Self-study: changes in a minibinder against a Cytophagales DUF5606 domain-containing protein

The target is a DUF5606 domain-containing protein from Cytophagales.
Target sequence: MDYSDIASVAGKGGLFKIVKPTRTGVILESLDDKKQKLVASATQRISVLSDISIYTTNQEGSTPLEDVFRKINKEFDDDLGVTATSEPDELKAFLKHILPDYDEQRVYVSDIKKVVNWYNALRENAPELLKEKKEDKKKEKKEPKEQKSKKTEKSE
Starting minibinder sequence: SEEEEDEALIIADLEAFTERFANFINKNAENLDLDDFKKRLAQAGKDLVEMMAEKYGEPKKRLMRMVMAPAELLIDLAELVVEEEKAKKAKQ

A model of the two together, with the target as the first chain:
């Protein structure tokens, strides 16, 4: 399982695992302890996590969301010090700590709340996605060929 | 425009119909009867078309086509759930 198997659905909270494409849509399963099955048709907007990035002000212009999640996990694991209901300034400070170059003019507090909620869902239900690849050093710098990242959040 | 507003409402009604039956499938997964589910879904789809035709003034043939897509998805979901439950019981 990787980030291309996980999606958000417009109008619904939380994350979903893509279980099976079908002729007229896709079957999903909630990424939580309930594991409820859902369907999404062509009229519903879904966003695959591997396509999401957070805006930054550095030369790259954005950072893939999966990289942000791995940074959070490496530093905090299960104790972020914030929740989705934390004060806006606390949430901004949290993301600033993880991603100092994040674009404060384009990334809203509501986006940071999603990051926190989605991180917790991944840590509890798909923690293998939060571990860095165990490459042992074959330091592979393939990032430079960045595809046009899809903008962060704002995806409704 | 009034037509754009009605279209949005039709889509919302279709999403509510879909969510209702997805919830039913999840709630009854252990003992889901596919034939009974398909009969319930077919009747509910017809009822939805009648309601929307009266409410929005759209042709029933168009509305039925719009209902068929979520209905097919819900049948696919129900079949998946039944097969998953059979597999679980076979391992007990």
């Amino acid at each position: 399982m990787d980030y291309s198997d996980i999606a958000s659905v417009a109008g619904k909270g939380g994350l979903f695992k893509i279980v099976k494409p079908t002729r007229t849509g896709v079957i999903l399963e909630s990424l939580d302890d309930k594991k409820q099955k859902l369907v999404a048709s062509a009229t519903q907007r879904i966003s695959v996590l591997s396509d999401i990035s957070i805006y930054t002000t550095n030369q790259e212009g954005s950072t893939p969301l999966e990289d942000v999640f791995r940074k959070i996990n490496k530093e905090f694991d299960d104790d972020l010090g914030v929740t989705a209901t934390s004060e806006p300034d606390e949430l901004k400070a949290f993301l600033k700590h993880i991603l100092p170059d994040y674009d404060e003019q384009r990334v809203y507090v509501s986006d940071i709340k999603k990051v926190v909620n989605w991180y917790n869902a991944l840590r509890e239900n798909a923690p293998e996605l939060l571990k860095e690849k165990k490459e042992d050093k074959k330091k592979e710098k393939k990032e430079p060929k960045e595809q046009k990242s899809k903008k962060t959040e704002k995806s409704e | 425009s009034e037509e754009e507003e009605d279209e949005a409402l039709i889509i919302a009604d279709l999403e509510a119909f879909t969510e209702r039956f997805a919830n039913f499938i999840n709630k009854n997964a252990e003992n889901l009867d596919l034939d009974d589910f398909k009969k319930r879904l077919a009747q509910a789809g017809k009822d939805l078309v009648e309601m929307m035709a009266e409410k929005y003034g759209e042709p029933k043939k168009r509305l039925m086509r719009m209902v068929m897509a979520p209905a097919e998805l819900l049948i696919d979901l129900a079949e998946l759930v039944v097969e998953e439950e059979k597999a679980k019981k076979a391992k007990q």
All structures here are computed models, and every gain or loss in binding is a prediction, not a measurement.

1. The first mutant carries two changes to the binder: aspartic acid 6 to asparagine, in helix 1, and aspartic acid 76 to glutamic acid, in helix 3. How does it compare with the starting design?
Result: The two are about level in the prediction, so the starting design remains the running best. Asp76 lies against the target's Thr22, and Glu76 does the same. Position 6 has no steady contact with the target before or after. The longer side chain at 76 keeps its acidic charge, which probably explains why so little changes.

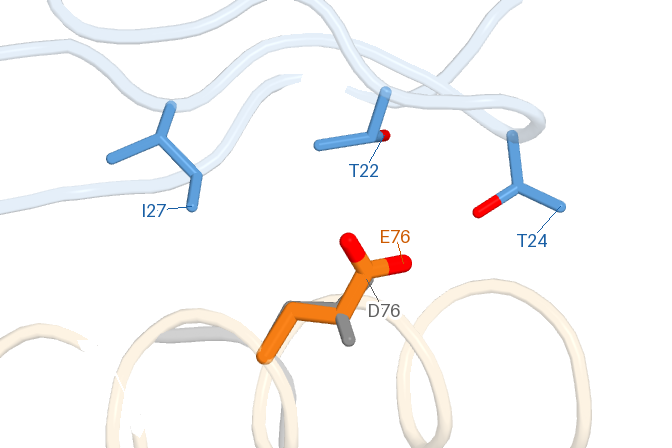
Close-up of aspartic acid 76 to glutamic acid near target Thr22, Thr24 and Ile27, with the old side chain gray, the new one orange and the target's residues blue. These views use one predicted model apiece and draw its polar contacts as dashes; only those that persist from model to model count as bonds in the text.

2. Two neighbors in binder helix 3 change together: glutamic acid 72 to tryptophan and leucine 74 to tyrosine. What happens to the predicted binding?
Result: Predicted affinity decreases sharply, and the starting design stays the running best. Glu72 forms a salt bridge with the target's Arg23, while Leu74 only grazes Val39. In the mutant, neither new side chain can be placed with confidence. Tryptophan has no charge to offer Arg23, a likely part of the loss, but the two changes came together and their shares can't be separated.

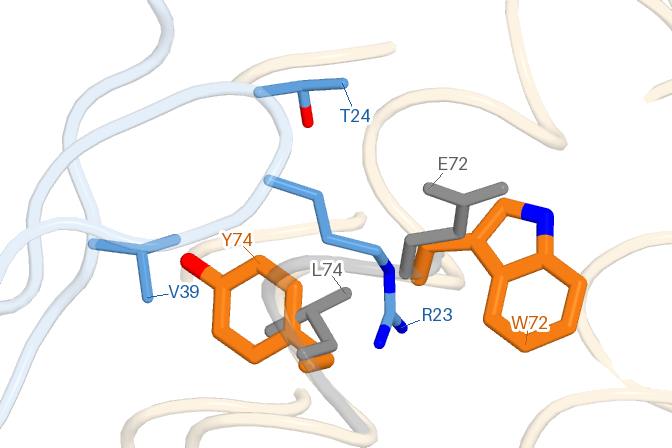
Close-up of glutamic acid 72 to tryptophan and leucine 74 to tyrosine, with target Arg23, Thr24 and Val39.

3. Glutamic acid 72 now becomes glutamine, and leucine 73 beside it becomes tyrosine. Does this pair help or hurt?
Result: The mutant underperforms in silico by a wide margin and isn't carried forward. Before the changes, Glu72 pairs with target Arg23, and Leu73 nestles against Thr24, Gly25, Val39 and Ser41. Afterward, the model gives no reliable position for either residue. Glutamine is close to glutamic acid in size but is neutral, so the lost charge may matter; the bulkier tyrosine could be equally to blame.

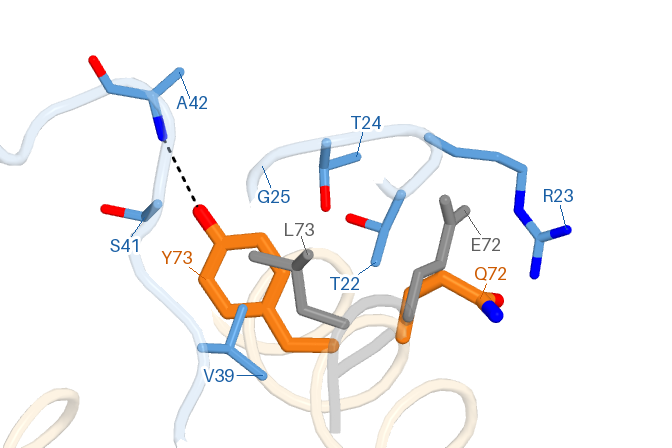
Close-up of leucine 73 to tyrosine and glutamic acid 72 to glutamine, with target Thr22, Arg23, Thr24, Gly25, Val39, Ser41 and Ala42.

4. Two acidic residues of helix 3 are altered: glutamic acid 72 to serine and glutamic acid 84 to aspartic acid. Where does this mutant land?
Result: It comes out behind in the prediction, and the starting design is kept. Both original residues hold salt bridges, Glu72 with target Arg23 and Glu84 with target Lys37. Ser72 makes only slight contact with Arg23 and Thr24, and Asp84 only slight contact with Lys37. Serine is uncharged, and aspartic acid, though charged, is shorter than glutamic acid, so the loss of both ion pairs is a plausible reason.

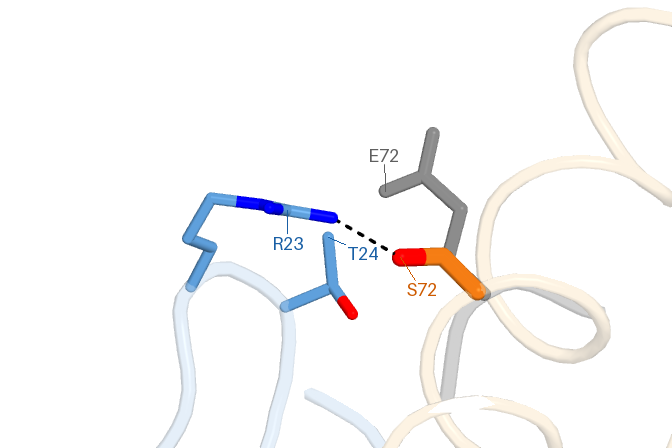
Close-up of glutamic acid 72 to serine, with target Arg23 and Thr24.

5. This mutant adds two aromatic rings: asparagine 26 to tyrosine in helix 1, and leucine 74 to phenylalanine in helix 3. Is the added surface useful?
Result: The pair is strongly disfavored by the calculation, and the running best is unchanged. Asn26 sits against target Gln36 and Lys37, and its side chain hydrogen-bonds to the backbone of Lys37. Leu74 touches Val39 lightly. Neither aromatic replacement settles into a trustworthy position. Both are larger than what they replace, so crowding is a possible cause, though the contacts can't assign it to one site.

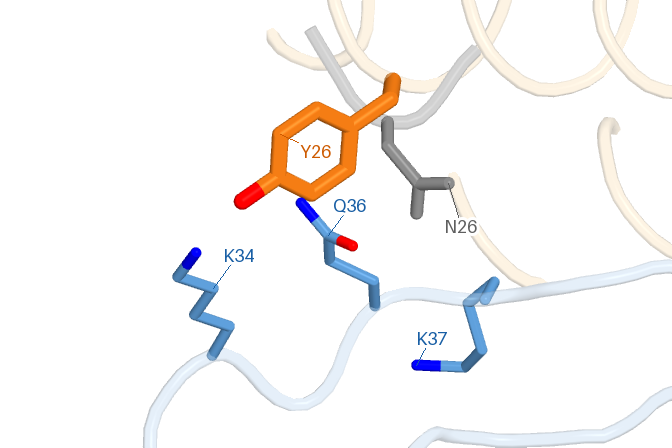
Close-up of asparagine 26 to tyrosine, with target Lys34, Gln36 and Lys37.

6. Aspartic acid 76 to glutamic acid appears again, this time with aspartic acid 33 to serine in a binder loop. Does the new partner alter the outcome?
Result: Predicted affinity holds about steady, and the starting design remains the running best. Glu76 still rests on target Thr22 and now also forms a salt bridge with target Lys20. Residue 33 has no steady contact in either version. An acid meeting a lysine is sensible chemistry, yet the extra ion pair brings no clear predicted gain, and the contacts don't say why.

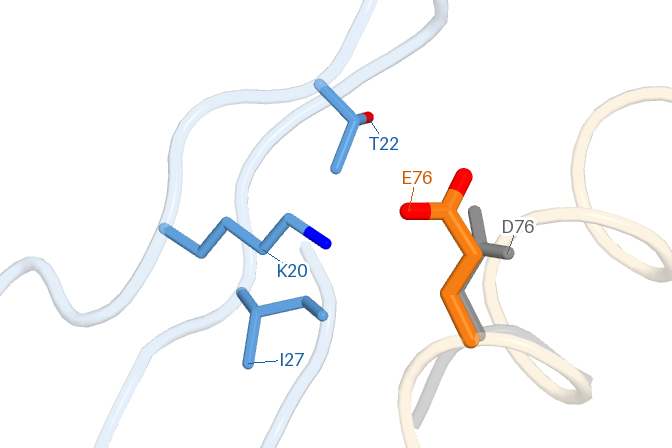
Close-up of aspartic acid 76 to glutamic acid, with target Lys20, Thr22 and Ile27.

7. Two helix 3 leucines give way to more polar residues: leucine 74 to glutamine and leucine 77 to threonine. What does the calculation make of that?
Result: It expects affinity to be greatly reduced, so the mutant is set aside. Leu77 lies against target Lys37 and Val39, and Leu74 brushes Val39. After the changes, neither side chain has a dependable placement. Val39 is greasy, and swapping leucines for polar side chains near it probably costs favorable packing. Which of the two does more harm remains open.

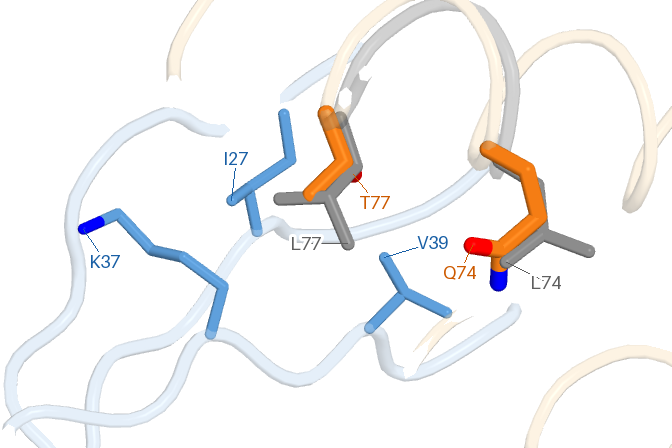
Close-up of leucine 77 to threonine and leucine 74 to glutamine, with target Ile27, Lys37 and Val39.

8. Asparagine 26 becomes tryptophan in helix 1, while alanine 69 becomes histidine in helix 3. Better or worse than the running best?
Result: Much worse in the prediction; the starting design stands. Asn26 begins with its packing on target Gln36 and Lys37 and its hydrogen bond to the Lys37 backbone, and Ala69 lightly meets Thr24. The model can't confidently position either replacement. Both new side chains are considerably bigger, which may be hard to accommodate, but the joint test leaves their separate effects unknown.

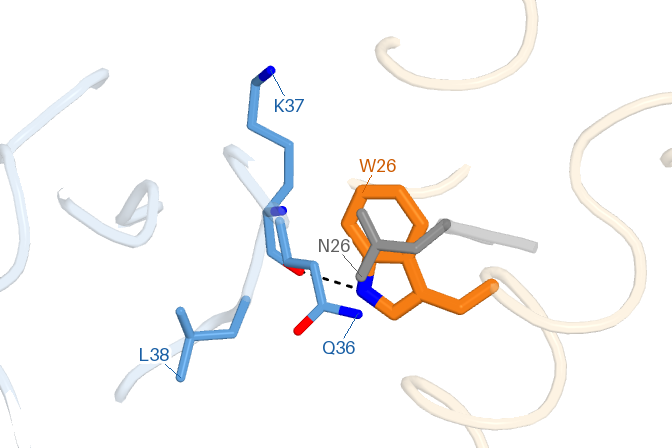
Close-up of asparagine 26 to tryptophan, with target Gln36, Lys37 and Leu38.

9. Leucine 80 in helix 3 is trimmed to valine, and alanine 8 in helix 1 becomes glutamic acid. Does the smaller side chain matter?
Result: Hardly at all: the mutant performs about as well in silico, and the running best stays as it was. Val80 still packs against target Ile27, as Leu80 does. Residue 8 has no steady target contact either way. Elsewhere, binder Val81 gains packing on Lys37 while Leu73 loses Thr24. Valine is smaller but still greasy, which likely suits Ile27.

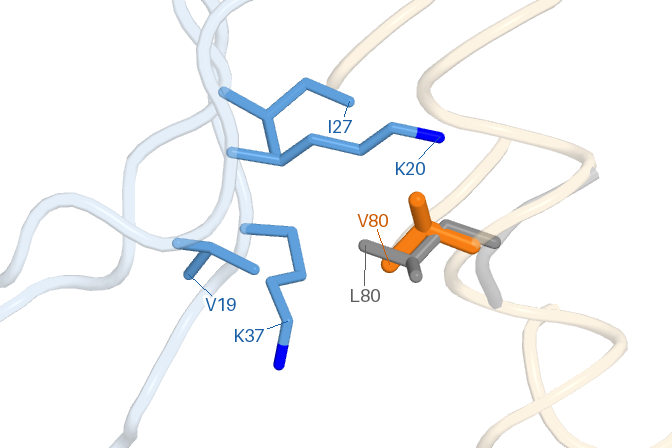
Close-up of leucine 80 to valine, with target Val19, Lys20, Ile27 and Lys37.

10. Leucine 80 is changed once more, now to glutamine, alongside glutamic acid 19 to aspartic acid in helix 1. How does this version fare?
Result: It is expected to reduce affinity, and neither change is kept. Leu80's packing on target Ile27 shrinks to marginal contact with Val19, Lys20 and Ile27. Residue 19 grazes Lys12 both before and after. A polar amide is a poor match for greasy Ile27, so glutamine 80 is the likelier source of the loss, although the pair was tested only together.

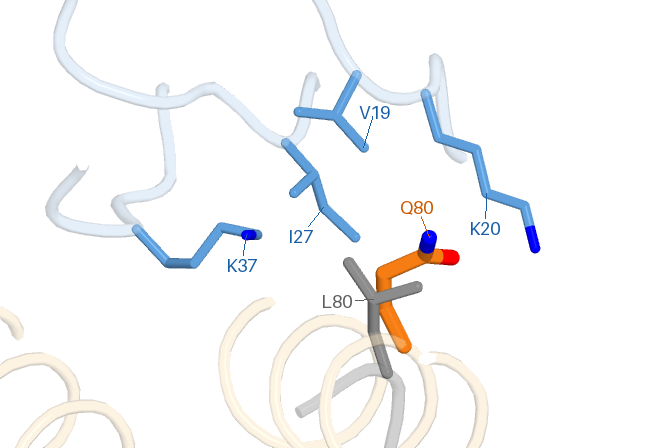
Close-up of leucine 80 to glutamine, with target Val19, Lys20, Ile27 and Lys37.

11. Glutamic acid 19 to aspartic acid returns, now with proline 70 to valine in helix 3. What changes with this partner?
Result: The mutant outperforms the starting design in silico and becomes the running best, so Asp19 and Val70 are carried forward. Glu19 only skims target Lys12, whereas Asp19 forms a salt bridge with it. Position 70 has no steady target contact in either form, and Leu73 loses its packing on Thr24. The new pairing of opposite charges may contribute, but a part played by Val70 can't be excluded.

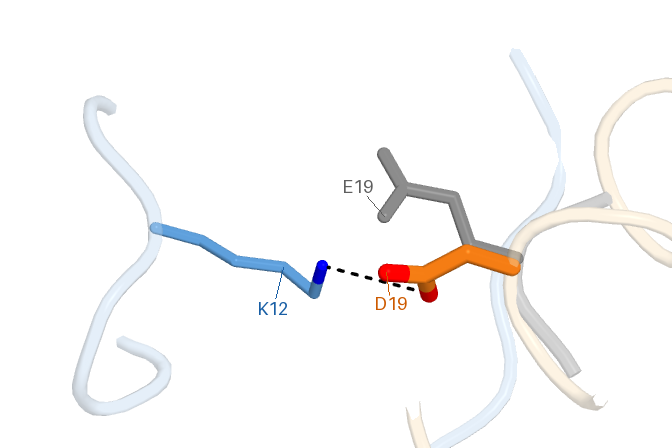
Close-up of glutamic acid 19 to aspartic acid, with target Lys12.

12. On the Asp19 and Val70 background, asparagine 26 becomes aspartic acid and leucine 80 becomes isoleucine. Do these two modest substitutions pay off?
Result: No, the mutant is disfavored by the calculation, and the running best is retained. Asn26 loses its packing on target Lys37 and its hydrogen bond to that residue's backbone; Asp26 keeps only Gln36. Ile80 holds Ile27 and adds Lys20, while Asp76 drops its contact with Thr22. The missing Lys37 contacts are a reasonable suspect, since residue 80 stays greasy and well packed.

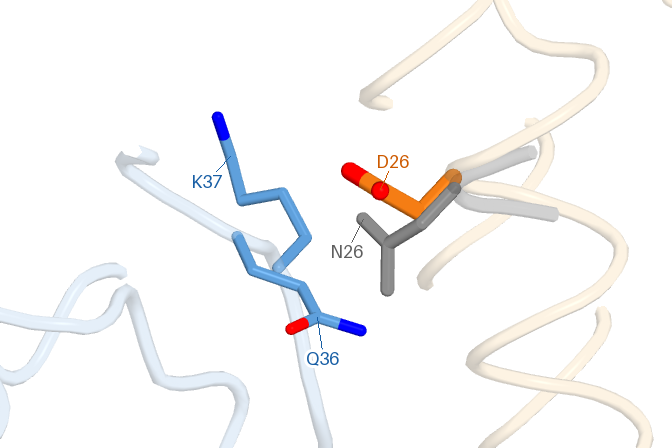
Close-up of asparagine 26 to aspartic acid, with target Gln36 and Lys37.

13. Glutamic acid 15 in helix 1 becomes aspartic acid, and glutamic acid 84 in helix 3 becomes asparagine. Which way does the prediction go?
Result: Predicted affinity decreases, and the running best is unchanged. The helix 1 side looks improved: Glu15 merely touches target Thr43 and Gln44, Asp15 hydrogen-bonds to Thr43, and Ile11 gains packing on Thr43. At the other site, Glu84's salt bridge with Lys37 fades to slight contact. Asparagine is neutral, so the lost ion pair may outweigh the gains.

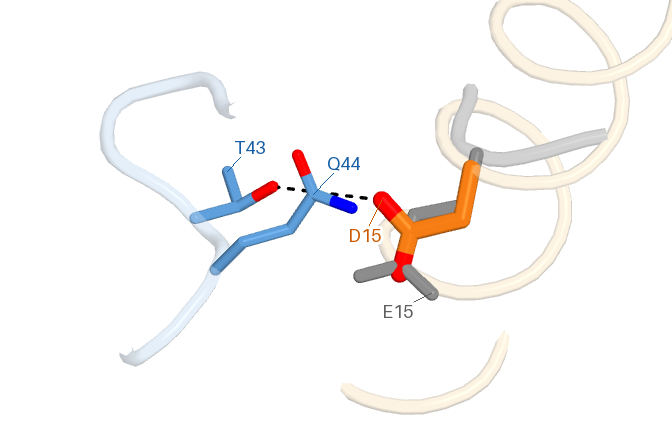
Close-up of glutamic acid 15 to aspartic acid, with target Thr43 and Gln44.

14. Glutamic acid 15 now becomes histidine, together with lysine 86 to glutamic acid in helix 3. Does the new residue 15 serve better?
Result: The mutant comes out ahead in the prediction and is the new running best, with His15 and Glu86 added to Asp19 and Val70. In place of Glu15's faint touch, His15 hydrogen-bonds to both the side chain and the backbone of target Thr43 and packs on Gln44. Residue 86 has no steady contact before or after. Histidine can both hydrogen-bond and pack, which may suit this polar loop, though Glu86 was never tested apart.

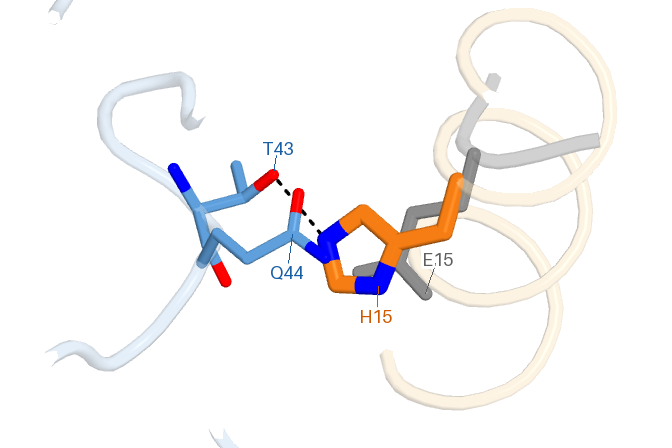
Close-up of glutamic acid 15 to histidine, with target Thr43 and Gln44.

15. Threonine 18 in helix 1 becomes alanine, and leucine 73 in helix 3 becomes isoleucine. What do they do to the running best?
Result: Predicted affinity increases, and both changes are carried forward. Leu73 packs on target Thr22, Gly25, Val39 and Ser41; Ile73 keeps the last three and exchanges Thr22 for Thr24. Residue 18 brushes Val39 in either form. Asn26 also gains a hydrogen bond to Gln36, and Leu74 now packs on Val39. Isoleucine keeps the greasy character and size of leucine, which fits the preserved packing, but the gain belongs to the pair.

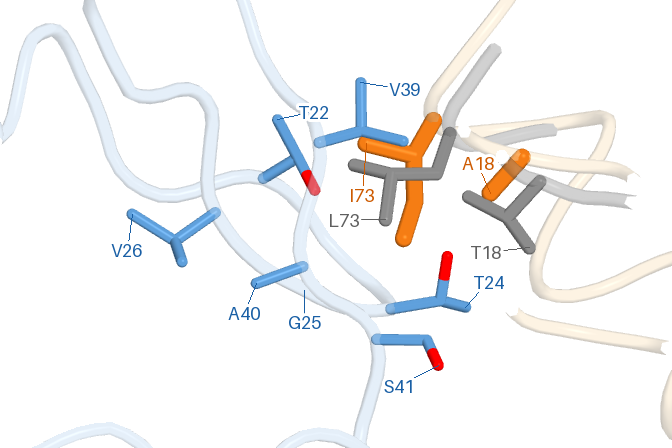
Close-up of leucine 73 to isoleucine and threonine 18 to alanine, with target Thr22, Thr24, Gly25, Val26, Val39, Ala40 and Ser41.

This last mutant is the overall best, and its predicted binding is far better than that of the starting design. It differs from the start by His15, Ala18, Asp19, Val70, Ile73 and Glu86.
Final minibinder sequence: SEEEEDEALIIADLHAFADRFANFINKNAENLDLDDFKKRLAQAGKDLVEMMAEKYGEPKKRLMRMVMAVAEILIDLAELVVEEEEAKKAKQ

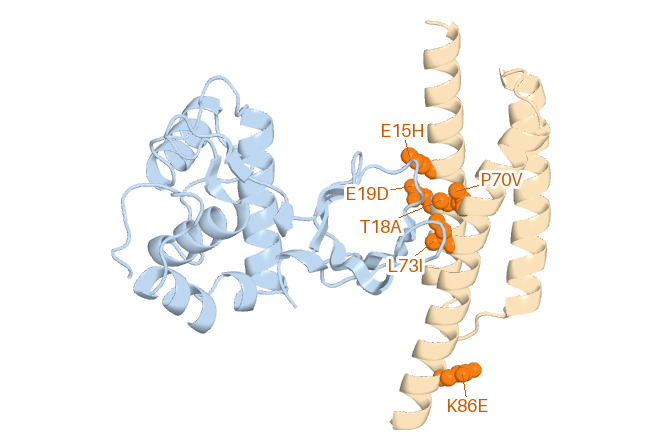
The whole final complex, with the target pale blue, the binder pale orange and the side chains that differ from the start shown as orange spheres.

What this target wants from a binder

The predictions favor a greasy stripe along helix 3, flanked by charged and polar contacts. Positions 73, 74, 77 and 80 face target residues that include Ile27 and Val39, and medium-sized aliphatic side chains suit them. At 80, valine holds level and glutamine appears in a weaker mutant; isoleucine does too, but alongside a change at 26. At 73, isoleucine belongs to a winning pair and tyrosine to a losing one.

Acids are favored where the target offers basic residues: Glu72 for Arg23, Glu84 for Lys37 and Asp19 for Lys12. Every replacement tried at 72 or 84 sits in a weaker mutant, always with a second change. Position 76 tolerates either acid.

On helix 1, Asn26 is best left alone, since tyrosine, tryptophan and aspartic acid all appear in mutants that fall behind. His15 looks well matched to Thr43 and Gln44.

The main thing to avoid is a large aromatic ring at 26, 72, 73 or 74: each mutant carrying one there is predicted to be far worse. Polar replacements in the greasy stripe also look risky. Because the changes were made in pairs, these remain leanings rather than proven rules for single residues.